# Swapping residues in an antibody Fv against fluorescence recovery protein

The starting design is an antibody Fv modelled against a largely helical face of bacterial fluorescence recovery protein. All structures here, and every gain or loss in binding, are computed predictions that no measurement has confirmed.

Target sequence: MADLRWSHSEKEVARAAFDAALSRELAAIRKESVAMLERSATSVEVWQVHDFLSEKRDEVDRKYDYRYSVLISVFGRLLHEGWLNETDLTGISPEKLQLIQRSAAAWEKVDA

Starting design: VH: QVQLVQSGAEVKKPGASVKVSCKASGYTFTKYYINWVRQAPGQGLEWMGLINPYSGNTNYAQKLQGRVTMTTDTSTSTAYMELRSLRSDDTAVYYCARSYLYRSFRYWGQGTLVTVSS VL: DIQMTQSPSSLSASVGDRVTITCKASQNIEYFLGWYQQKPGKAPKRLIYSASLRSSGVPSRFSGSGSGTEFTLTISNLQPEDFATYYCQQTDNPPWTFGQGTKLEIK

Modelled complex:
Amino acid sequence: MADLRWSHSEKEVARAAFDAALSRELAAIRKESVAMLERSATSVEVWQVHDFLSEKRDEVDRKYDYRYSVLISVFGRLLHEGWLNETDLTGISPEKLQLIQRSAAAWEKVDA
Amino acid sequence: QVQLVQSGAEVKKPGASVKVSCKASGYTFTKYYINWVRQAPGQGLEWMGLINPYSGNTNYAQKLQGRVTMTTDTSTSTAYMELRSLRSDDTAVYYCARSYLYRSFRYWGQGTLVTVSS
Amino acid sequence: DIQMTQSPSSLSASVGDRVTITCKASQNIEYFLGWYQQKPGKAPKRLIYSASLRSSGVPSRFSGSGSGTEFTLTISNLQPEDFATYYCQQTDNPPWTFGQGTKLEIK
């Protein structure tokens, strides 16, 4: 397996892409939370919004792992889930982009 | 493998109710929305609403408000759609479909034909 | 509500042709758009998600493009199994509206 290194410029692109994907996913979670609050009819249903946010926080914390050793897999998942677009990765080497695309294809097969 | 298996076809009279089931397997049921989409004969797809199985929260198409109820049973990984006060123009194939938040529908049930006739 | 307008509503083509279907959104939906294929008596099958990403098992002759308000599905080297009805769908804001559909028929 070839050593994967991230150049300074690639690290800048990677950080921006990671942050953009996170922002998009948090915006979607915010939209759902607002909708849940607007439809809650009982006090128990209000606490369901807390439970939803807690589960999403845990999921986001596990998914958004900014370690270069796993970043190909992270971006592959984010691309598959639609929080990331290939244009966000402009400036990443063709080799890394292909690995990210293969990772996305693998997520498509196992999407659970 | 992800599968959504729906209950069988139904024939109803105007004014009756119908409840269609959608049993999910092959994934964590509470992580994904279940959407309901219908298609009248020879017509396009019409989104009816969704339910978040984690919270039980629903979002219904405006034209169906007051007539539709979507529920889930997490112990059986099954979603339900009930449509009340049926009219002849409710005759359609009813589909369930899975989505993650605001993403497109990757997995669909096989459809359930509901015929409303006097 | 976000309206999705497909064009054309129907078209005829021959095996081997390249066809293009357009979908316009009534407001900016970024890239939150899917394309579906439906054959008679069958559930819709997702072809494209996030405007340009092919679902698993979808042949490379299907491609999606666009962002914002205008989107295109292109089918190259048309095959007999591609004669079906195609729908776009936005997933930016509820309700998750579909285009009215495009029926692709064999010439």
């Amino acid at each position: 397996m070839a050593d994967l290194r991230w150049s300074h410029s690639e690290k800048e692109v990677a950080r921006a892409a990671f942050d953009a994907a996170l922002s998009r996913e948090l915006a979607a979670i915010r939209k759902e939370s607002v909708a849940m609050l607007e439809r809650s009819a009982t006090s128990v249903e209000v606490w369901q919004v807390h439970d939803f946010l807690s589960e999403k926080r845990d999921e986001v914390d596990r998914k958004y792992d900014y370690r270069y050793s796993v970043l190909i897999s992270v971006f592959g998942r984010l691309l598959h889930e639609g929080w990331l677009n290939e244009t966000d990765l402009t400036g990443i080497s063709p080799e890394k982009l292909q690995l990210i695309q293969r990772s996305a294809a693998a997520w498509e097969k196992v999407d659970a | 493998q992800v599968q959504l298996v729906q209950s069988g076809a139904e024939v109803k009279k105007p004014g009756a109710s119908v409840k269609v089931s959608c049993k999910a397997s092959g994934y964590t049921f509470t992580k994904y929305y279940i959407n309901w989409v219908r298609q009248a004969p020879g017509q396009g797809l019409e989104w009816m609403g969704l339910i978040n199985p984690y919270s039980g929260n629903t979002n219904y198409a405006q034209k169906l408000q007051g007539r539709v109820t979507m529920t889930t049973d997490t112990s059986t990984s099954t979603a339900y759609m009930e449509l009340r006060s049926l009219r002849s123009d409710d005759t359609a194939v009813y589909y369930c479909a899975r989505s993650y938040l605001y993403r497109s529908f990757r997995y669909w049930g096989q459809g359930t034909l509901v015929t409303v006739s006097s | 509500d976000i309206q999705m307008t497909q064009s054309p509503s129907s078209l005829s083509a021959s095996v081997g042709d390249r066809v293009t279907i357009t979908c316009k959104a009534s407001q900016n939906i970024e890239y939150f758009l899917g394309w579906y294929q439906q054959k008679p008596g069958k559930a819709p099958k997702r072809l494209i998600y996030s405007a340009s990403l092919r679902s698993s098992g979808v042949p490379s002759r299907f491609s999606g493009s666009g962002s914002g308000t205008e989107f295109t599905l292109t089918i190259s080297n048309l095959q007999p199994e591609d004669f079906a009805t195609y729908y776009c769908q936005q997933t930016d804001n509820p309700p998750w509206t579909f285009g009215q559909g495009t029926k692709l028929e064999i010439k």

Binder residues carry HC (heavy chain) or LC (light chain), and residues without a prefix belong to the target. Numbering is sequential along each chain.

CDR-H2 lies against target M36, R39, Q48 and F52, while HC Y33 hydrogen-bonds to E32. CDR-H3 reaches from A28 and W83 to the acidic E108 and D111 near the target's C-terminus. The light chain covers much of the stretch from L79 to N85 and also meets E108. Each round applies one or two swaps to the current lead, the best design so far.

## Round 1: HC R106K

Variant HC R106K behaves as a greatly improved binder in the prediction and becomes the current lead. In CDR-H3, the arginine forms salt bridges with target E108 and D111. Lysine keeps the E108 contacts and trades the D111 bridge for a hydrogen bond to that residue's backbone. Elsewhere, HC Y54 gains contacts with M36 and Q48, and a few others lapse. The slimmer cation may suit this acidic patch better.

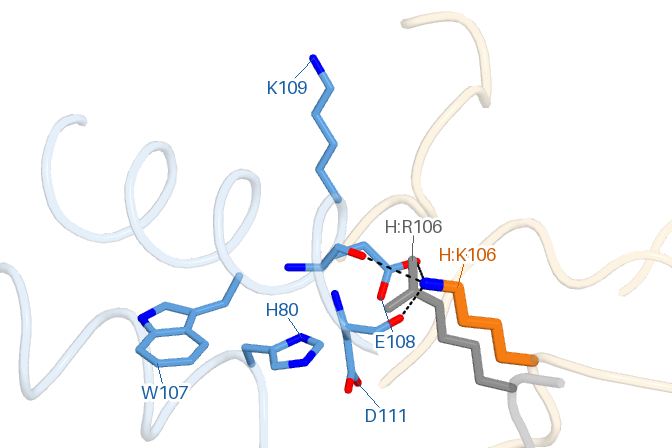
HC R106K, with the old side chain gray, the new one orange and target residues, including E108 and D111, blue. Only one of the repeated predictions is pictured each time, with dashes for its possible hydrogen bonds; the text goes by what most predictions agree on, which may be fewer bonds.

## Round 2: HC Y32R + LC S55D

HC Y32R + LC S55D is predicted to make the Fv bind far worse and is discarded. HC Y32 in CDR-H1 hydrogen-bonds to the backbone of target A112, and LC S55 in CDR-L2 grazes E108. The variant cannot be placed reliably. An aspartate near E108 might be repelled, but neither swap can be blamed alone.

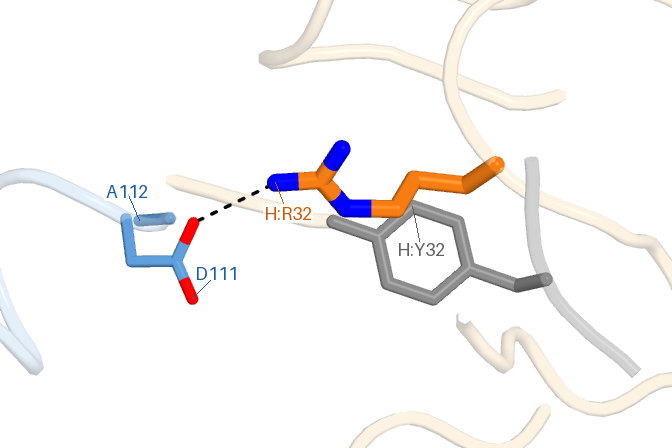
HC Y32R beside target D111 and A112.

## Round 3: HC Y100D

For predicted binding, HC Y100D is detrimental, so the tyrosine stays. In the current lead this CDR-H3 residue hydrogen-bonds to target K56. With aspartate, the Fv docks differently and the new side chain only brushes W107. A short acid seems unable to replace the ring, even with a lysine nearby.

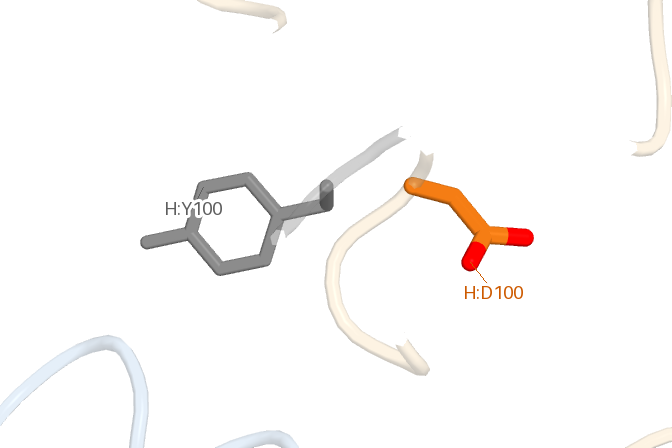
HC Y100D, with the old binder laid onto the new pose.

## Round 4: HC Y54S

Predicted affinity for the HC Y54S variant goes down sharply, and the swap is dropped. The CDR-H2 tyrosine rests against target M36, Q48 and F52 and hydrogen-bonds to Q48. Serine holds no lasting contact, probably because it is too small and polar to cover this largely hydrophobic patch.

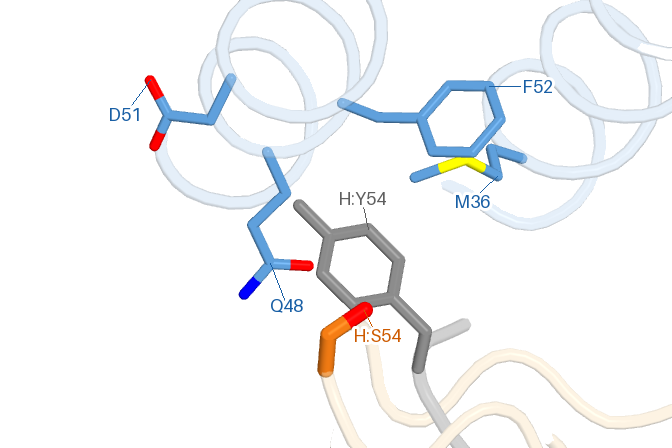
HC Y54S with target M36, Q48, D51 and F52.

## Round 5: HC Y100E + LC S50Y

The HC Y100E + LC S50Y change badly hurts predicted binding and is not kept. Beforehand, HC Y100 bonds to target K56, and LC S50 in CDR-L2 skims L79, G82 and N85. Afterwards, no dependable pose emerges. Another acid at HC position 100 echoes round 3, but crowding by the new tyrosine could also contribute.

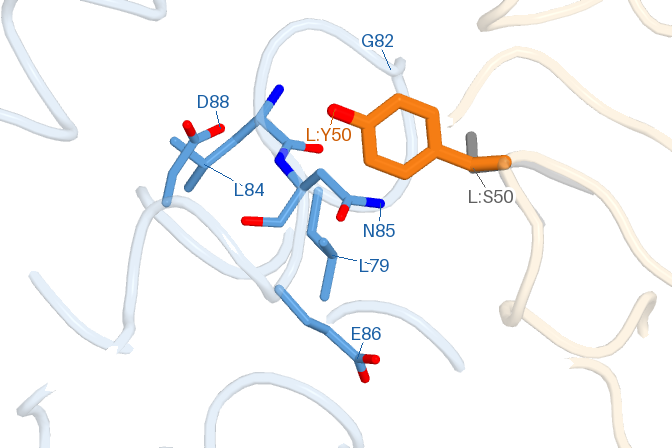
LC S50Y laid onto the earlier pose, near target L79, G82 and N85.

## Round 6: HC Y102N

Variant HC Y102N is modelled as equivalent to the current lead, which stays. Although this CDR-H3 tyrosine touches target A28 and K31 in the starting design, it has no persistent contact in the current lead. Asparagine has none either, so there seems little to lose.

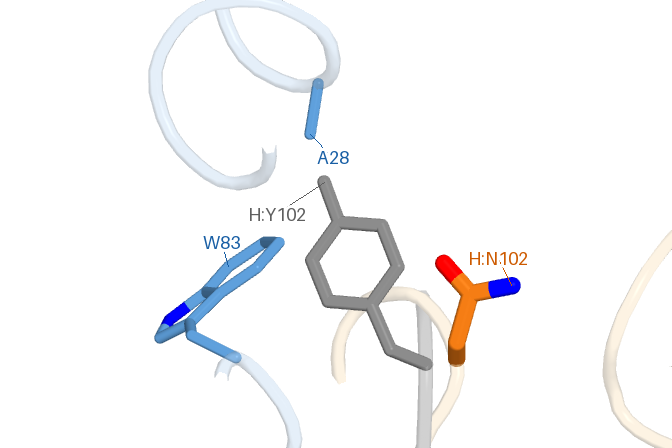
HC Y102N near target A28 and W83.

## Round 7: HC G56L

With HC G56L, the Fv is expected to bind about as before, and the swap is set aside. The CDR-H2 glycine's backbone hydrogen bond to target R39 gives way to a glancing leucine contact. HC S55 gains a bond to E32 as HC Y33 loses one, so the changes may roughly cancel.

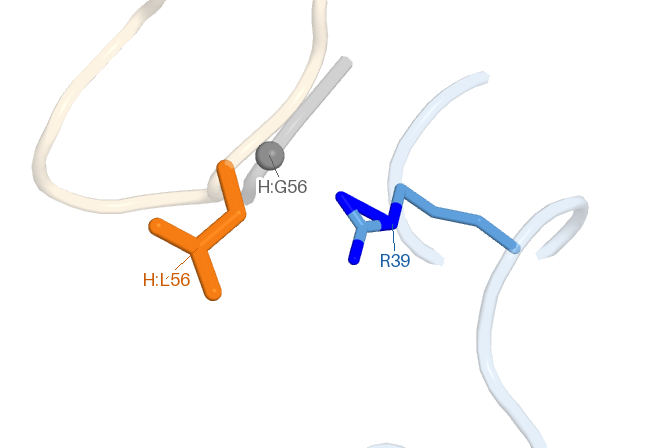
HC G56L beside target R39.

## Round 8: HC Y54A

For computed binding, HC Y54A is detrimental, and the current lead stands. Alanine sustains none of the tyrosine's contacts with target M36, Q48 and F52. The penalty is milder than with serine, but a methyl group appears too short to reach the patch.

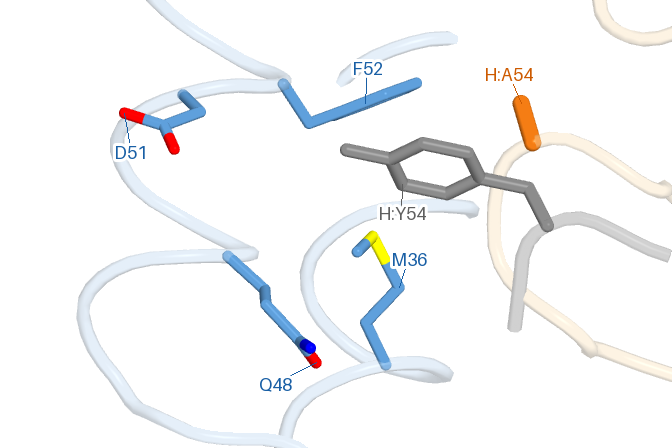
HC Y54A with target M36, Q48, D51 and F52.

## Round 9: HC Y33V

Predicted affinity for the HC Y33V variant falls steeply, so tyrosine is retained. This CDR-H1 residue hydrogen-bonds to target E32, whereas valine has no hydroxyl and finds no stable partner. HC S55 picks up a bond to E32, apparently without making up for the loss.

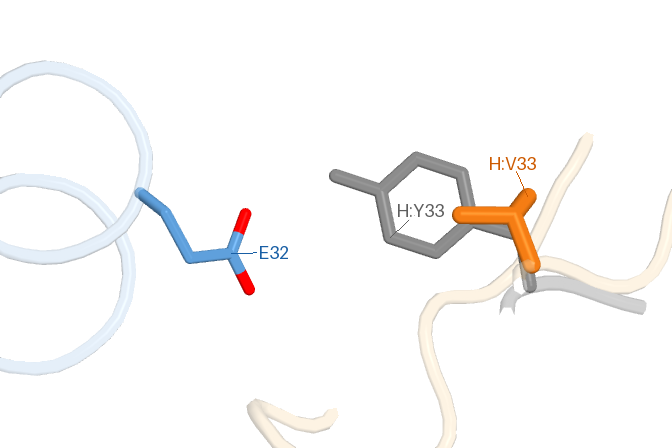
HC Y33V beside target E32.

## Round 10: HC Y54Q

The HC Y54Q change severely hurts modelled binding and is rejected. Glutamine hydrogen-bonds to target E55 but gives up M36, Q48 and F52. Together with serine and alanine, this suggests that the position needs a broad nonpolar surface, which one polar bond cannot replace.

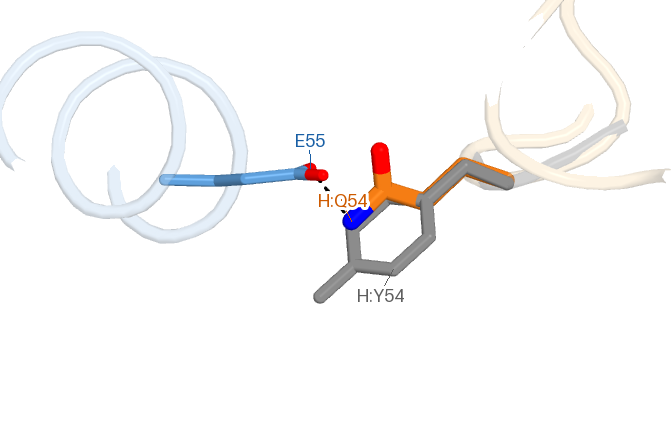
HC Y54Q near target E55, with the old binder laid onto the new pose.

## Round 11: LC Y49L

Variant LC Y49L is predicted to be a compromised binder and goes no further. This framework tyrosine hydrogen-bonds to target H80 and leans on H80 and E108. Leucine meets G82 instead, and the pose shifts. The ring and its hydroxyl probably help position the Fv from outside the CDRs.

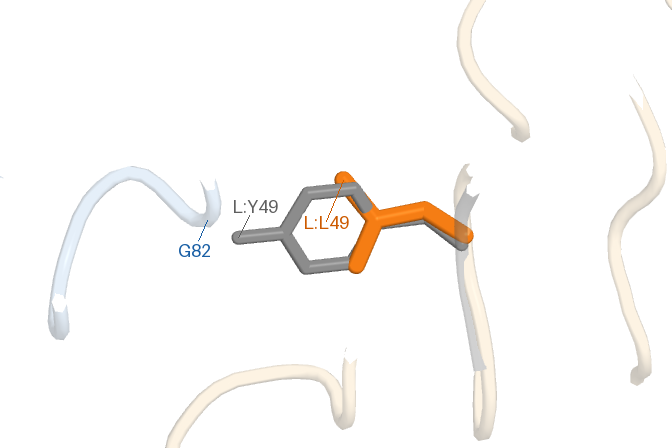
LC Y49L near target G82, with the old binder laid onto the new pose.

## Round 12: LC S52I

LC S52I is computed to make the Fv bind much worse, so serine stays. This CDR-L2 residue only just reaches target E86, yet the variant has no trustworthy pose. A branched hydrophobe may sit poorly beside that acid, but so light a contact does not explain so large an effect.

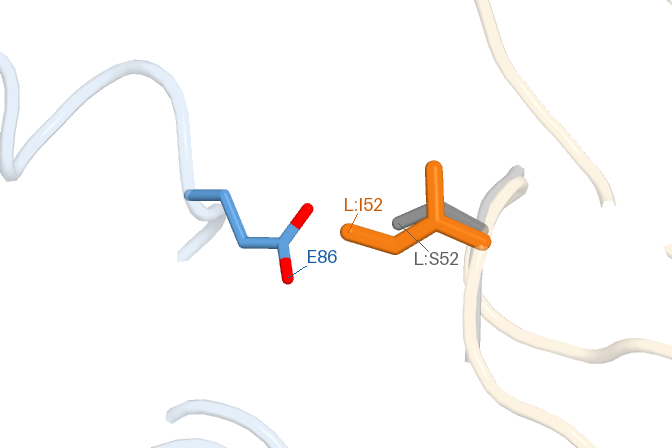
LC S52I laid onto the earlier pose, beside target E86.

## Round 13: HC Y102T

For predicted binding, HC Y102T is neutral and is not carried forward. The tyrosine has no regular partner, and threonine merely grazes target E81 and G82. As in round 6, the position appears tolerant in the current lead.

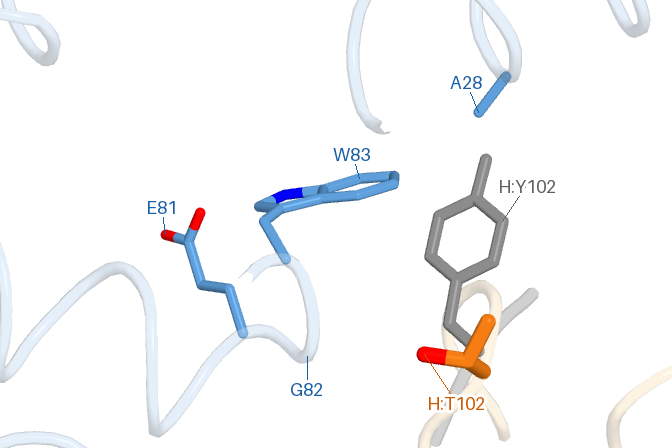
HC Y102T with target A28, E81, G82 and W83.

## Round 14: HC L101W + LC S56Y

Predicted affinity for the HC L101W + LC S56Y variant goes up, making it the current lead. In CDR-H3, leucine scarcely reaches target A28, while tryptophan nestles against A28, I29, E32 and W83. In CDR-L2, tyrosine repeats the serine's contacts with E108 and K109. HC S55 and HC N57 also gain hydrogen bonds to E32. The broad indole covering a mostly nonpolar surface is a plausible cause, but neither swap is tested alone.

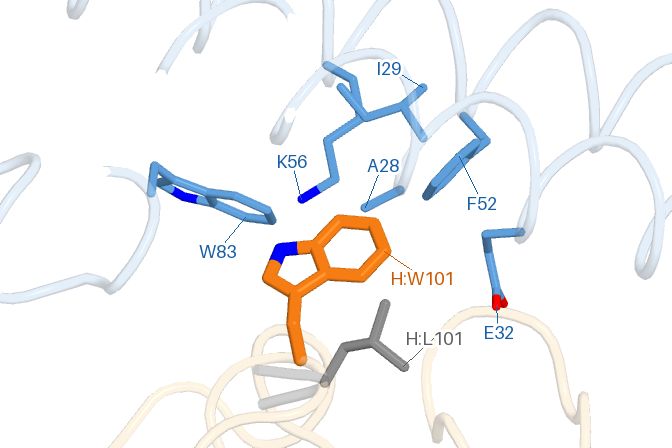
HC L101W among target A28, I29, E32 and W83.

## Round 15: HC Y54L + LC Y56E

The HC Y54L + LC Y56E change hurts predicted binding, leaving the current lead in place. Leucine keeps target F52 but loses the tyrosine's contact with M36 and its hydrogen bond, now made to E55. Glutamate preserves the contacts with E108 and K109 but brings a negative charge near E108. Either swap could be responsible.

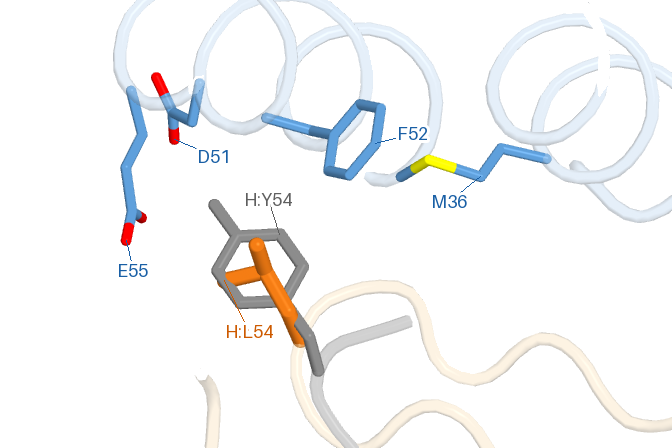
HC Y54L with target M36, D51, F52 and E55.

## Round 16: HC R103N

Variant HC R103N is modelled as an improved binder and becomes the current lead. The CDR-H3 arginine hydrogen-bonds to the backbone of target E81 and G82 and lies against G82 and W83. Asparagine bonds to the backbone of H80 and E81 instead. Nearby, HC Y100 trades a bond to E81 for one to E59, and HC Y102 settles on A28. A compact amide may satisfy the target backbone while letting the loop seat better.

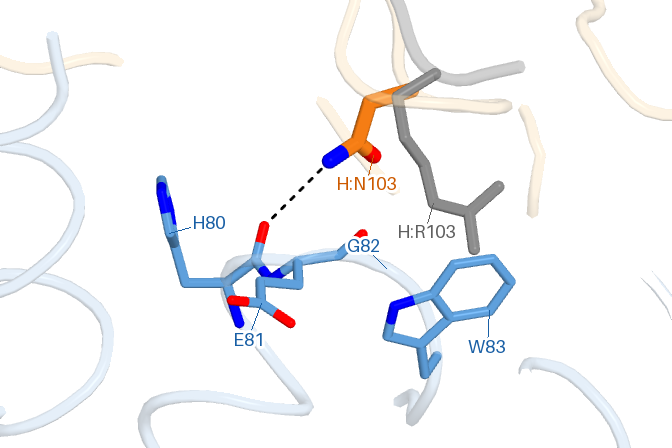
HC R103N with target H80, E81, G82 and W83.

## The resulting design

The best design overall carries HC L101W + HC R103N + HC R106K + LC S56Y and is predicted to bind far better than the start, with a confidently modelled interface.

Final design: VH: QVQLVQSGAEVKKPGASVKVSCKASGYTFTKYYINWVRQAPGQGLEWMGLINPYSGNTNYAQKLQGRVTMTTDTSTSTAYMELRSLRSDDTAVYYCARSYWYNSFKYWGQGTLVTVSS VL: DIQMTQSPSSLSASVGDRVTITCKASQNIEYFLGWYQQKPGKAPKRLIYSASLRSYGVPSRFSGSGSGTEFTLTISNLQPEDFATYYCQQTDNPPWTFGQGTKLEIK

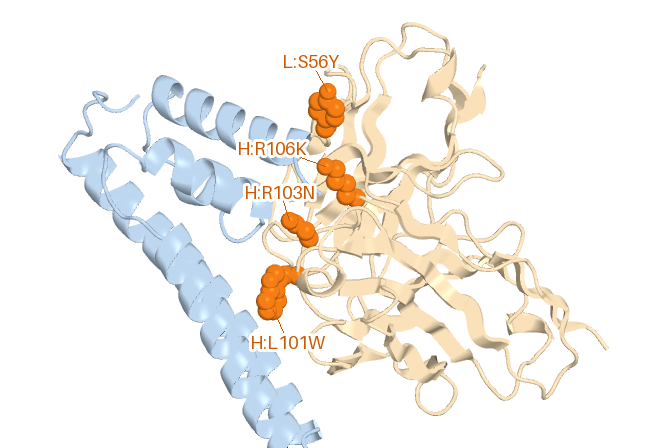
The whole final complex, with the target pale blue, the binder pale orange and side chains that differ from the start as orange spheres.

## What this target wants from a binder

In CDR-H3, the predictions favor lysine at HC 106 against target E108 and a short amide at HC 103 against the backbone of H80 and E81. They also favor tryptophan at HC 101, over A28, I29 and W83, at least when paired with tyrosine at LC 56.

Four existing tyrosines appear to carry much of the interface: HC Y54 on the F52 patch, HC Y100 near E59 and W83, LC Y49 on H80, and HC Y33, although its bond to E32 is absent from the final model. HC 56 and HC 102 tolerate the swaps tried, without gain.

The predictions argue against small or polar replacements at HC 54, an acid at HC 100, aliphatic replacements for HC Y33 or LC Y49, and isoleucine at LC 52. Overall, they favor keeping the aromatic contacts while adjusting side-chain size and charge in CDR-H3.